Vitellogenin-6 (vit-6) is a yolk protein of *Caenorhabditis elegans*, and a segment of it is the target for this ranked series of nanobody variants. The site spans several strands and their neighboring loops, with a small hydrophobic patch set among acidic and basic side chains.

Target sequence: ANCVVKSTKINTFDQVAYRNQFTPCYSVLAKDCGSEKSEPRFVVLMKKINEKKEWKNVKVVYGENEIEMYKTEEGLICRVNGEEIEYQPESEIEKKQYNIIWLNKNTLKFDSDDVTVQFDGVNARIHLSALYRNQQCGLCGHYDNEKETEFYDAENQENTIPKFAKSYLYKDSKCN

Starting nanobody: AVQLQASGGGFVQPGGSLRLSCAASGFTFDDYAMGWFRQAPGKEREFVSAIRSSGGYKNYAKSVKGRFTISRDNSKNTVYLQMNSLRAEDTATYYCAASHHFPMREYWIYQYWGQGTQVTVSS

Predicted starting complex, target first:
Amino acid sequence: ANCVVKSTKINTFDQVAYRNQFTPCYSVLAKDCGSEKSEPRFVVLMKKINEKKEWKNVKVVYGENEIEMYKTEEGLICRVNGEEIEYQPESEIEKKQYNIIWLNKNTLKFDSDDVTVQFDGVNARIHLSALYRNQQCGLCGHYDNEKETEFYDAENQENTIPKFAKSYLYKDSKCN
Amino acid sequence: AVQLQASGGGFVQPGGSLRLSCAASGFTFDDYAMGWFRQAPGKEREFVSAIRSSGGYKNYAKSVKGRFTISRDNSKNTVYLQMNSLRAEDTATYYCAASHHFPMREYWIYQYWGQGTQVTVSS
Repeated sequence: ANCVVKSTKINTFDQVAYRNQFTPCYSVLAKDCGSEKSEPRFVVLMKKINEKKEWKNVKVVYGENEIEMYKTEEGLICRVNGEEIEYQPESEIEKKQYNIIWLNKNTLKFDSDDVTVQFDGVNARIHLSALYRNQQCGLCGHYDNEKETEFYDAENQENTIPKFAKSYLYKDSKCN
Repeated sequence: AVQLQASGGGFVQPGGSLRLSCAASGFTFDDYAMGWFRQAPGKEREFVSAIRSSGGYKNYAKSVKGRFTISRDNSKNTVYLQMNSLRAEDTATYYCAASHHFPMREYWIYQYWGQGTQVTVSS
């Protein structure tokens, strides 16, 4: 299943489309919500990084690794655990837990058995394996084949889209 | 009230070791990720290490990986930083911090902060 995330529109894993506006705060797009709440295998986050352009920063927390992808004037940058990696068109098979693949200079792919994230600096496409059915949460919905309850909170109450989106926002001192 | 009390800093020669402790109160420690940051005068706070609430996954800045070890004891509401092979550039005030989000390198995602403990590495 795929979630397509554009600057002002999200199409969820359950094919529910809605309008969303990113801020300088990270929002959770997709998270392993099936494991113990302290041990999600992945968390995918996105924030806006430029007020005048639709440039975004995507972060993938995968196990003990932080992968950060973001657009600059020179193209797309990838950092792994704080260290920038260089563009390379070939992949290396030594890393078994995940791969980072440059599809071209302007498109990156984080690939793992659990989650795949393709990102071009503005838009993202997130793929989850079928193993995460009923076990995922975030702005990409719940992946449960239930379109009518996509925005329900934990107490099974219908939320407005802004309230639903706010519940996945990581507020901090540097964003509003 | 939330309190994070860091201790264990001091003066040490290059190559030496220190163990920092941070005792927490006023919140459910088991639900929070913990991190260590450091700040030298005139610089922004710098990520050192973080540990998930369960004590499972850990992360380290490249400059300290292999030399520093983060750990936590949820029964004592305490997070630790074992610092080995200390260098002059490790001199800073070390702060512990807590977040109900997943631990990340950005200091601004942490909600609670200790007052810090000074580590000085000099011959």

Nothing here is measured experimentally: all structures and binding effects are computational predictions. Each variant is built on and compared with the parent sequence, the best design so far. Numbering is sequential along each chain and follows no antibody scheme.

## Variant 1: Arg52

If arginine 52 to glutamate is introduced, the predicted verdict for binding is severe impairment. In the parent, this CDR2 arginine hydrogen-bonds to the target backbone at Pro40 and Gly63. With glutamate, the binder cannot be placed reliably. A negative charge probably suits this area poorly, given the target's nearby Glu39 and Glu64.

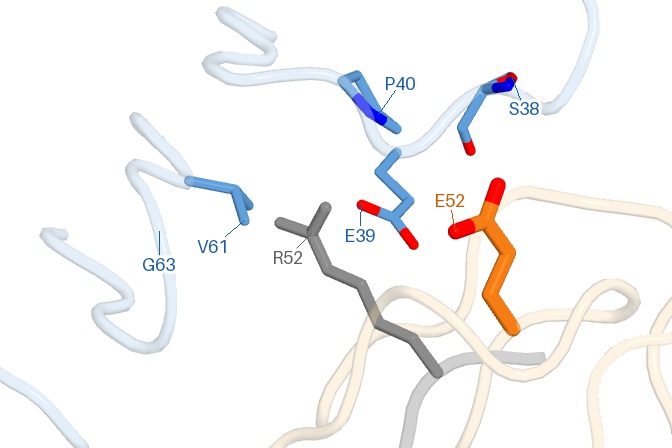
Arginine 52 to glutamate, with the old side chain gray, the new one orange, and target residues including Glu39, Pro40 and Gly63 blue. Dashes in these pictures mark polar contacts in a single prediction; a bond that most other predictions lack is treated as absent in the text.

## Variant 2: Phe102

The binder is changed by mutating phenylalanine 102 to asparagine. What follows is a large loss in predicted binding. The CDR3 ring rests against the target's Pro40 and Val43, whereas the variant has no dependable binding arrangement. A small polar amide is likely a poor partner for that nonpolar surface.

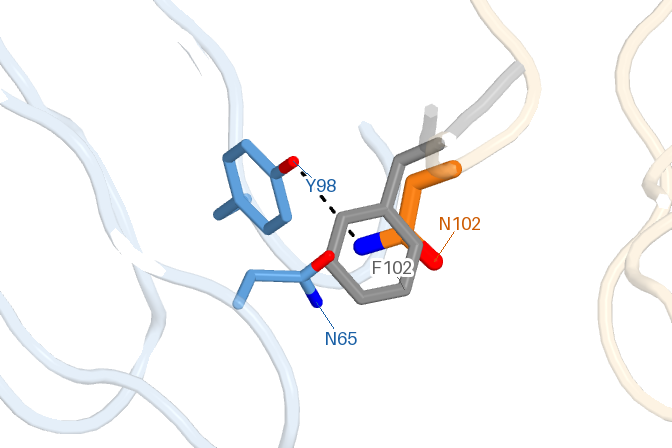
Phenylalanine 102 to asparagine, with the old binder laid onto the new pose and target Asn65 and Tyr98 shown.

## Variant 3: Phe102

Against this target, the phenylalanine 102 to tryptophan variant is predicted to bind better than the parent. Tryptophan keeps the contacts with target Pro40 and Val43 and adds Val28, Lys31, Val61 and Tyr170. A good hydrophobic fit plausibly helps, as may new hydrogen bonds from binder Ser53 to target Ser38 and Glu39. This becomes the parent sequence.

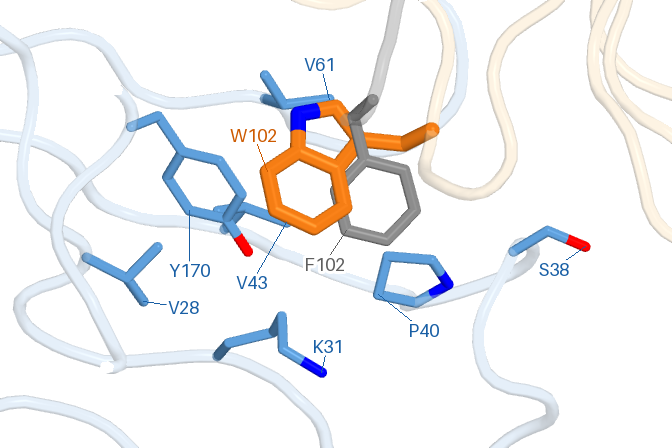
Phenylalanine 102 to tryptophan among target Val28, Lys31, Pro40, Val43, Val61 and Tyr170.

## Variant 4: Glu106

If glutamate 106 to isoleucine is introduced, binding is expected to suffer badly. This CDR3 glutamate forms a salt bridge with target Lys59, despite lying near the target's like-charged Glu68. Isoleucine leaves the complex uncertain, perhaps because it cannot pair with the lysine.

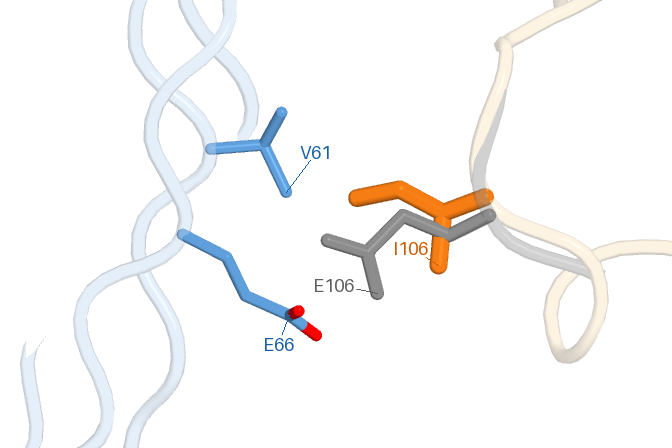
Glutamate 106 to isoleucine, with the old binder laid onto the new pose and target Val61 and Glu66 shown.

## Variant 5: Arg105

Changing arginine 105 to lysine brings a steep fall in predicted binding. The CDR3 arginine lies against target Glu66 and Asn81 and hydrogen-bonds to the latter's backbone. Lysine preserves the charge but yields no trustworthy pose, suggesting that arginine's flat, hydrogen-bonding head matters.

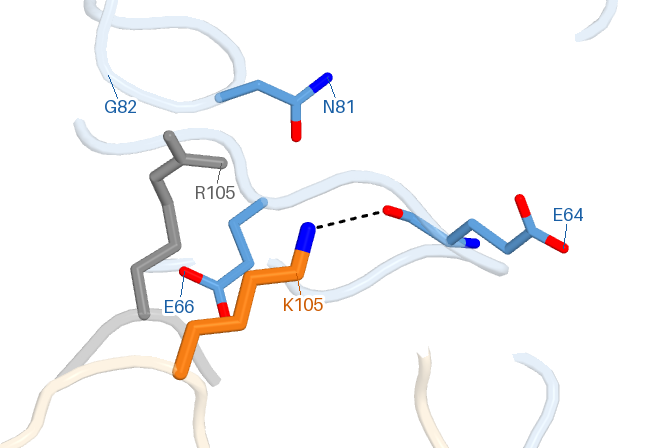
Arginine 105 to lysine beside target Glu64, Glu66, Asn81 and Gly82.

## Variant 6: Asn59

The asparagine 59 to histidine variant is predicted to bind about as well as the parent. Both side chains hydrogen-bond from CDR2 to the backbone of target Glu64. Histidine also leans against that residue, but gives up a hydrogen bond to target Asn81 as the binder shifts. The trade appears even, and the parent stays.

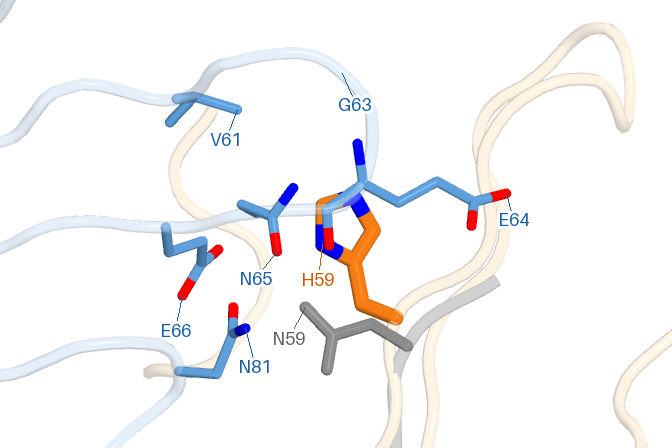
Asparagine 59 to histidine near target Glu64 and Asn81.

## Variant 7: Asn59

If asparagine 59 to tyrosine is introduced, the computed verdict is improvement. Hydrogen bonds to target Glu64 and Asn81 give way to one with the Gly63 backbone, while the ring settles against Glu64 and Glu66. Tyrosine's reach and polar tip may suit this surface. The binder also shifts, and its Arg52 loses both hydrogen bonds to the target backbone. Tyr59 is carried forward.

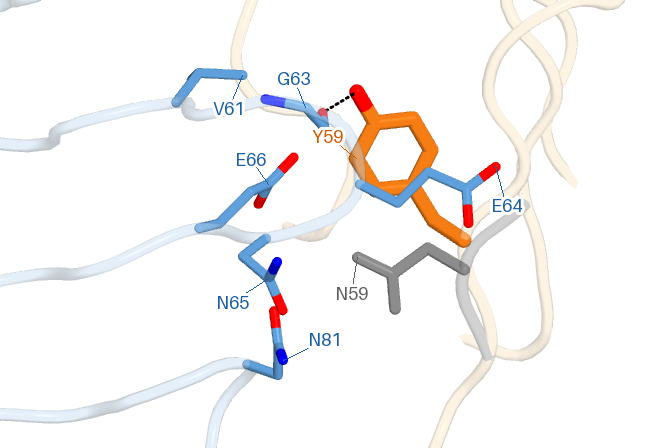
Asparagine 59 to tyrosine near target Gly63, Glu64, Glu66 and Asn81.

## Variant 8: Trp108 and Ile109

The binder takes two CDR3 mutations, tryptophan 108 to serine and isoleucine 109 to glutamate. What follows is weaker predicted binding. In a shifted pose, serine still touches target Lys174 but loses tryptophan's contact with Tyr26. Where isoleucine only grazed target Ser173, glutamate forms a salt bridge with Lys59 but approaches Glu66 and Asp172. Either lost packing or charge repulsion could be responsible, and neither mutation is kept.

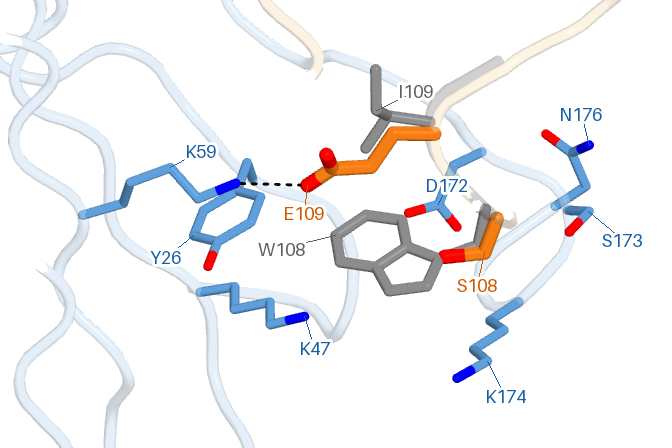
Tryptophan 108 to serine and isoleucine 109 to glutamate, with target Tyr26, Lys59, Asp172, Ser173 and Lys174.

## Variant 9: Trp102 and Gln111

The variant combining tryptophan 102 to valine with glutamine 111 to asparagine is expected to bind about as well as the parent. Valine retains target Val43 and Val61 but loses Lys31, Pro40 and Tyr170. At binder position 111, a light touch on target Asp172 and Ser173 disappears. Covering the two target valines may be enough, although restored hydrogen bonds from binder Arg52 could be compensating. The parent is unchanged.

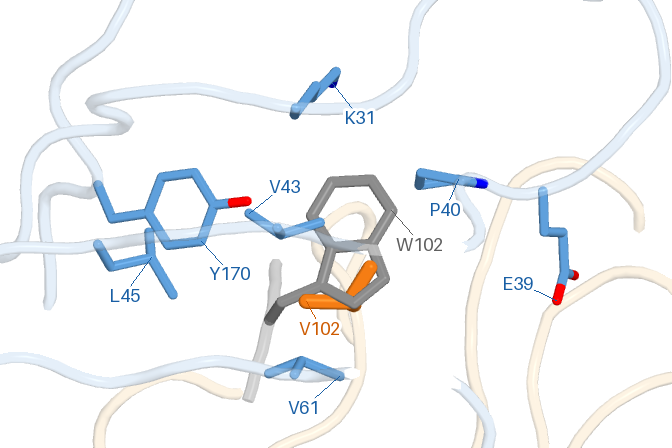
Tryptophan 102 to valine among target Lys31, Pro40, Val43, Val61 and Tyr170.

## Variant 10: His101 and Trp108

If histidine 101 to tyrosine and tryptophan 108 to glutamate are introduced together, predicted binding improves. Histidine contacts target Tyr170 and Asp172, while tyrosine spreads across Tyr170, Asp172 and Ser173 and hydrogen-bonds to the backbone of Lys171 and Asp172.

Binder Glu108 keeps tryptophan's packing and backbone hydrogen bond with target Lys174. It loses target Tyr26, which binder Glu106 now engages. Fuller contact with the target loop may help, but neither mutation can be credited alone. Both enter the parent sequence.

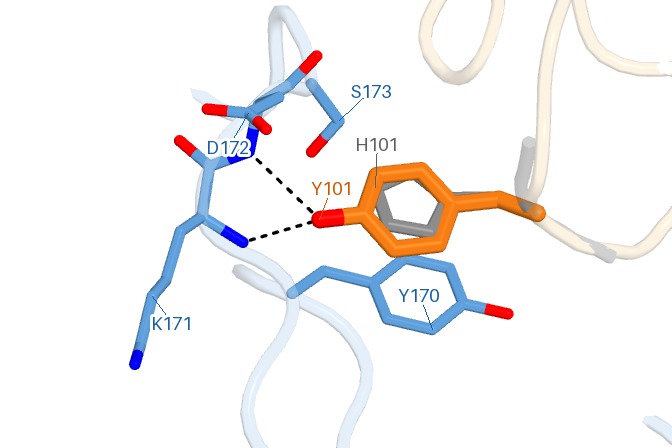
Histidine 101 to tyrosine along target Tyr170, Lys171, Asp172 and Ser173.

## Variant 11: Tyr57

Changing tyrosine 57 to threonine has essentially no net effect on modelled binding. The CDR2 ring covers target Glu39, Gly63 and Glu64, whereas threonine touches Glu64 and hydrogen-bonds to Glu39. Polar contacts seem to make up for reduced packing. The parent keeps Tyr57.

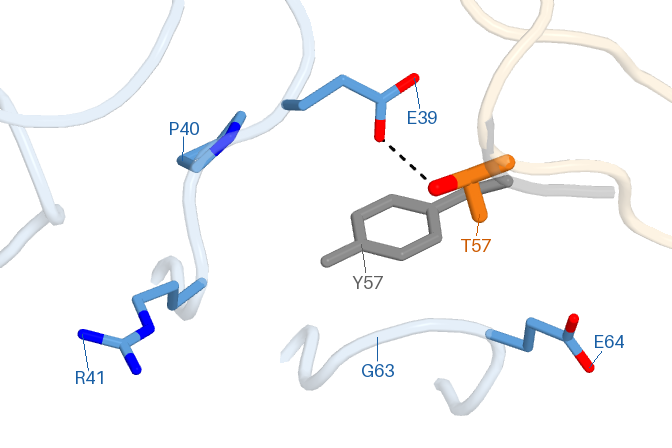
Tyrosine 57 to threonine near target Glu39, Gly63 and Glu64.

## Variant 12: Ser54

The serine 54 to arginine variant is predicted to be about as good a binder as the parent. This CDR2 serine hydrogen-bonds to target Glu39. Arginine does so through its backbone and adds a salt bridge to target Glu36. The contacts do not explain why the extra bridge brings no gain, and Ser54 stays.

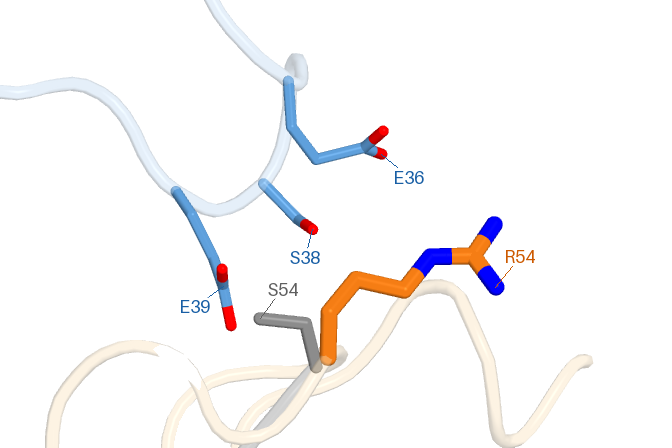
Serine 54 to arginine beside target Glu36, Ser38 and Glu39.

## Variant 13: Tyr101

If tyrosine 101 to lysine is introduced, the computed verdict is little change. Lysine keeps the packing against target Tyr170 and the hydrogen bond to the Lys171 backbone, but loses Asp172 and Ser173. The retained contacts may suffice, perhaps helped by a new salt bridge from binder Glu108 to target Lys174. The parent retains Tyr101.

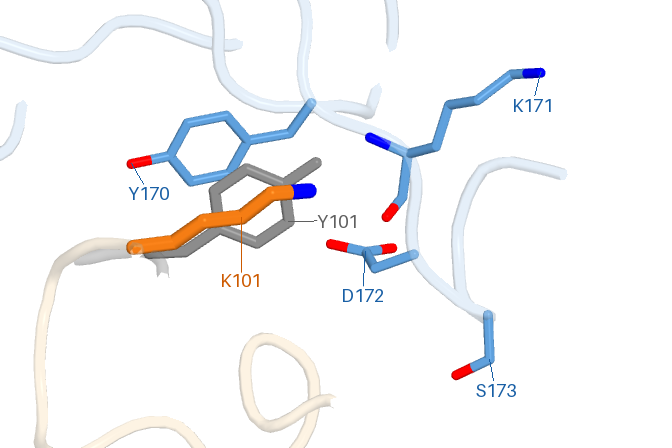
Tyrosine 101 to lysine along target Tyr170, Lys171, Asp172 and Ser173.

## Variant 14: Glu106

The binder is changed by mutating glutamate 106 to phenylalanine. What follows is severe impairment of predicted binding. Glutamate pairs with target Lys59 and hydrogen-bonds to Tyr26. Phenylalanine can make neither bond, which probably explains why no reliable complex emerges.

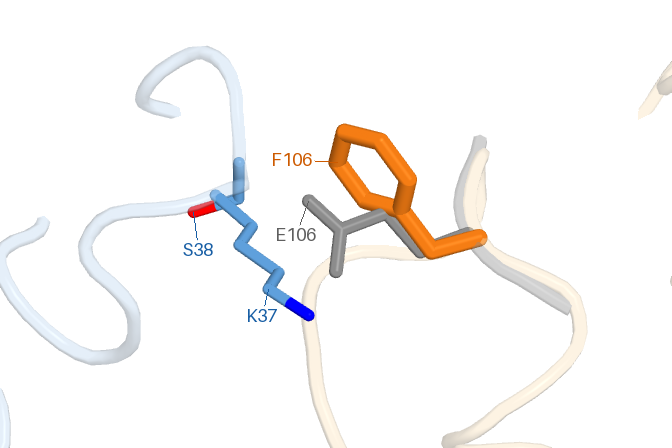
Glutamate 106 to phenylalanine, with the old binder laid onto the new pose and target Lys37 and Ser38 shown.

## What this target wants

The best design is variant 10, predicted to bind far better than the start. It carries asparagine 59 to tyrosine, histidine 101 to tyrosine, phenylalanine 102 to tryptophan and tryptophan 108 to glutamate.

Final sequence: AVQLQASGGGFVQPGGSLRLSCAASGFTFDDYAMGWFRQAPGKEREFVSAIRSSGGYKYYAKSVKGRFTISRDNSKNTVYLQMNSLRAEDTATYYCAASHYWPMREYEIYQYWGQGTQVTVSS

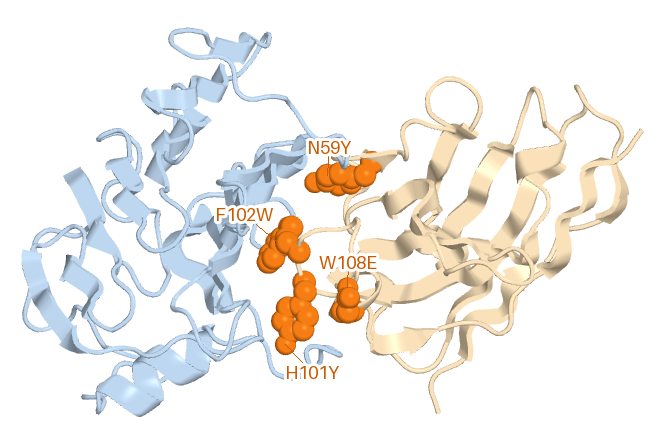
The final complex, with the target pale blue, the binder pale orange and side chains that differ from the start as orange spheres.

The predictions favor a CDR3 that combines hydrophobic packing with specific polar contacts. Binder position 102 needs a nonpolar side chain over target Val43 and Val61: tryptophan beats phenylalanine, and valine holds level with tryptophan in a double mutant. Arginine is favored at 105, against target Glu66 and Asn81, and glutamate at 106, facing target Lys59 and Tyr26. In CDR2, tyrosine at 59 is the best option tried against target Glu64 and Glu66.

Other binder positions are more forgiving, accepting serine or arginine at 54, tyrosine or threonine at 57, and tyrosine or lysine at 101. Alongside Tyr101, position 108 needs no aromatic ring.

The predictions argue against glutamate at 52, asparagine at 102, hydrophobic replacements at 106, and serine at 108 combined with glutamate at 109. They also disfavor lysine at 105, where keeping the charge is not enough.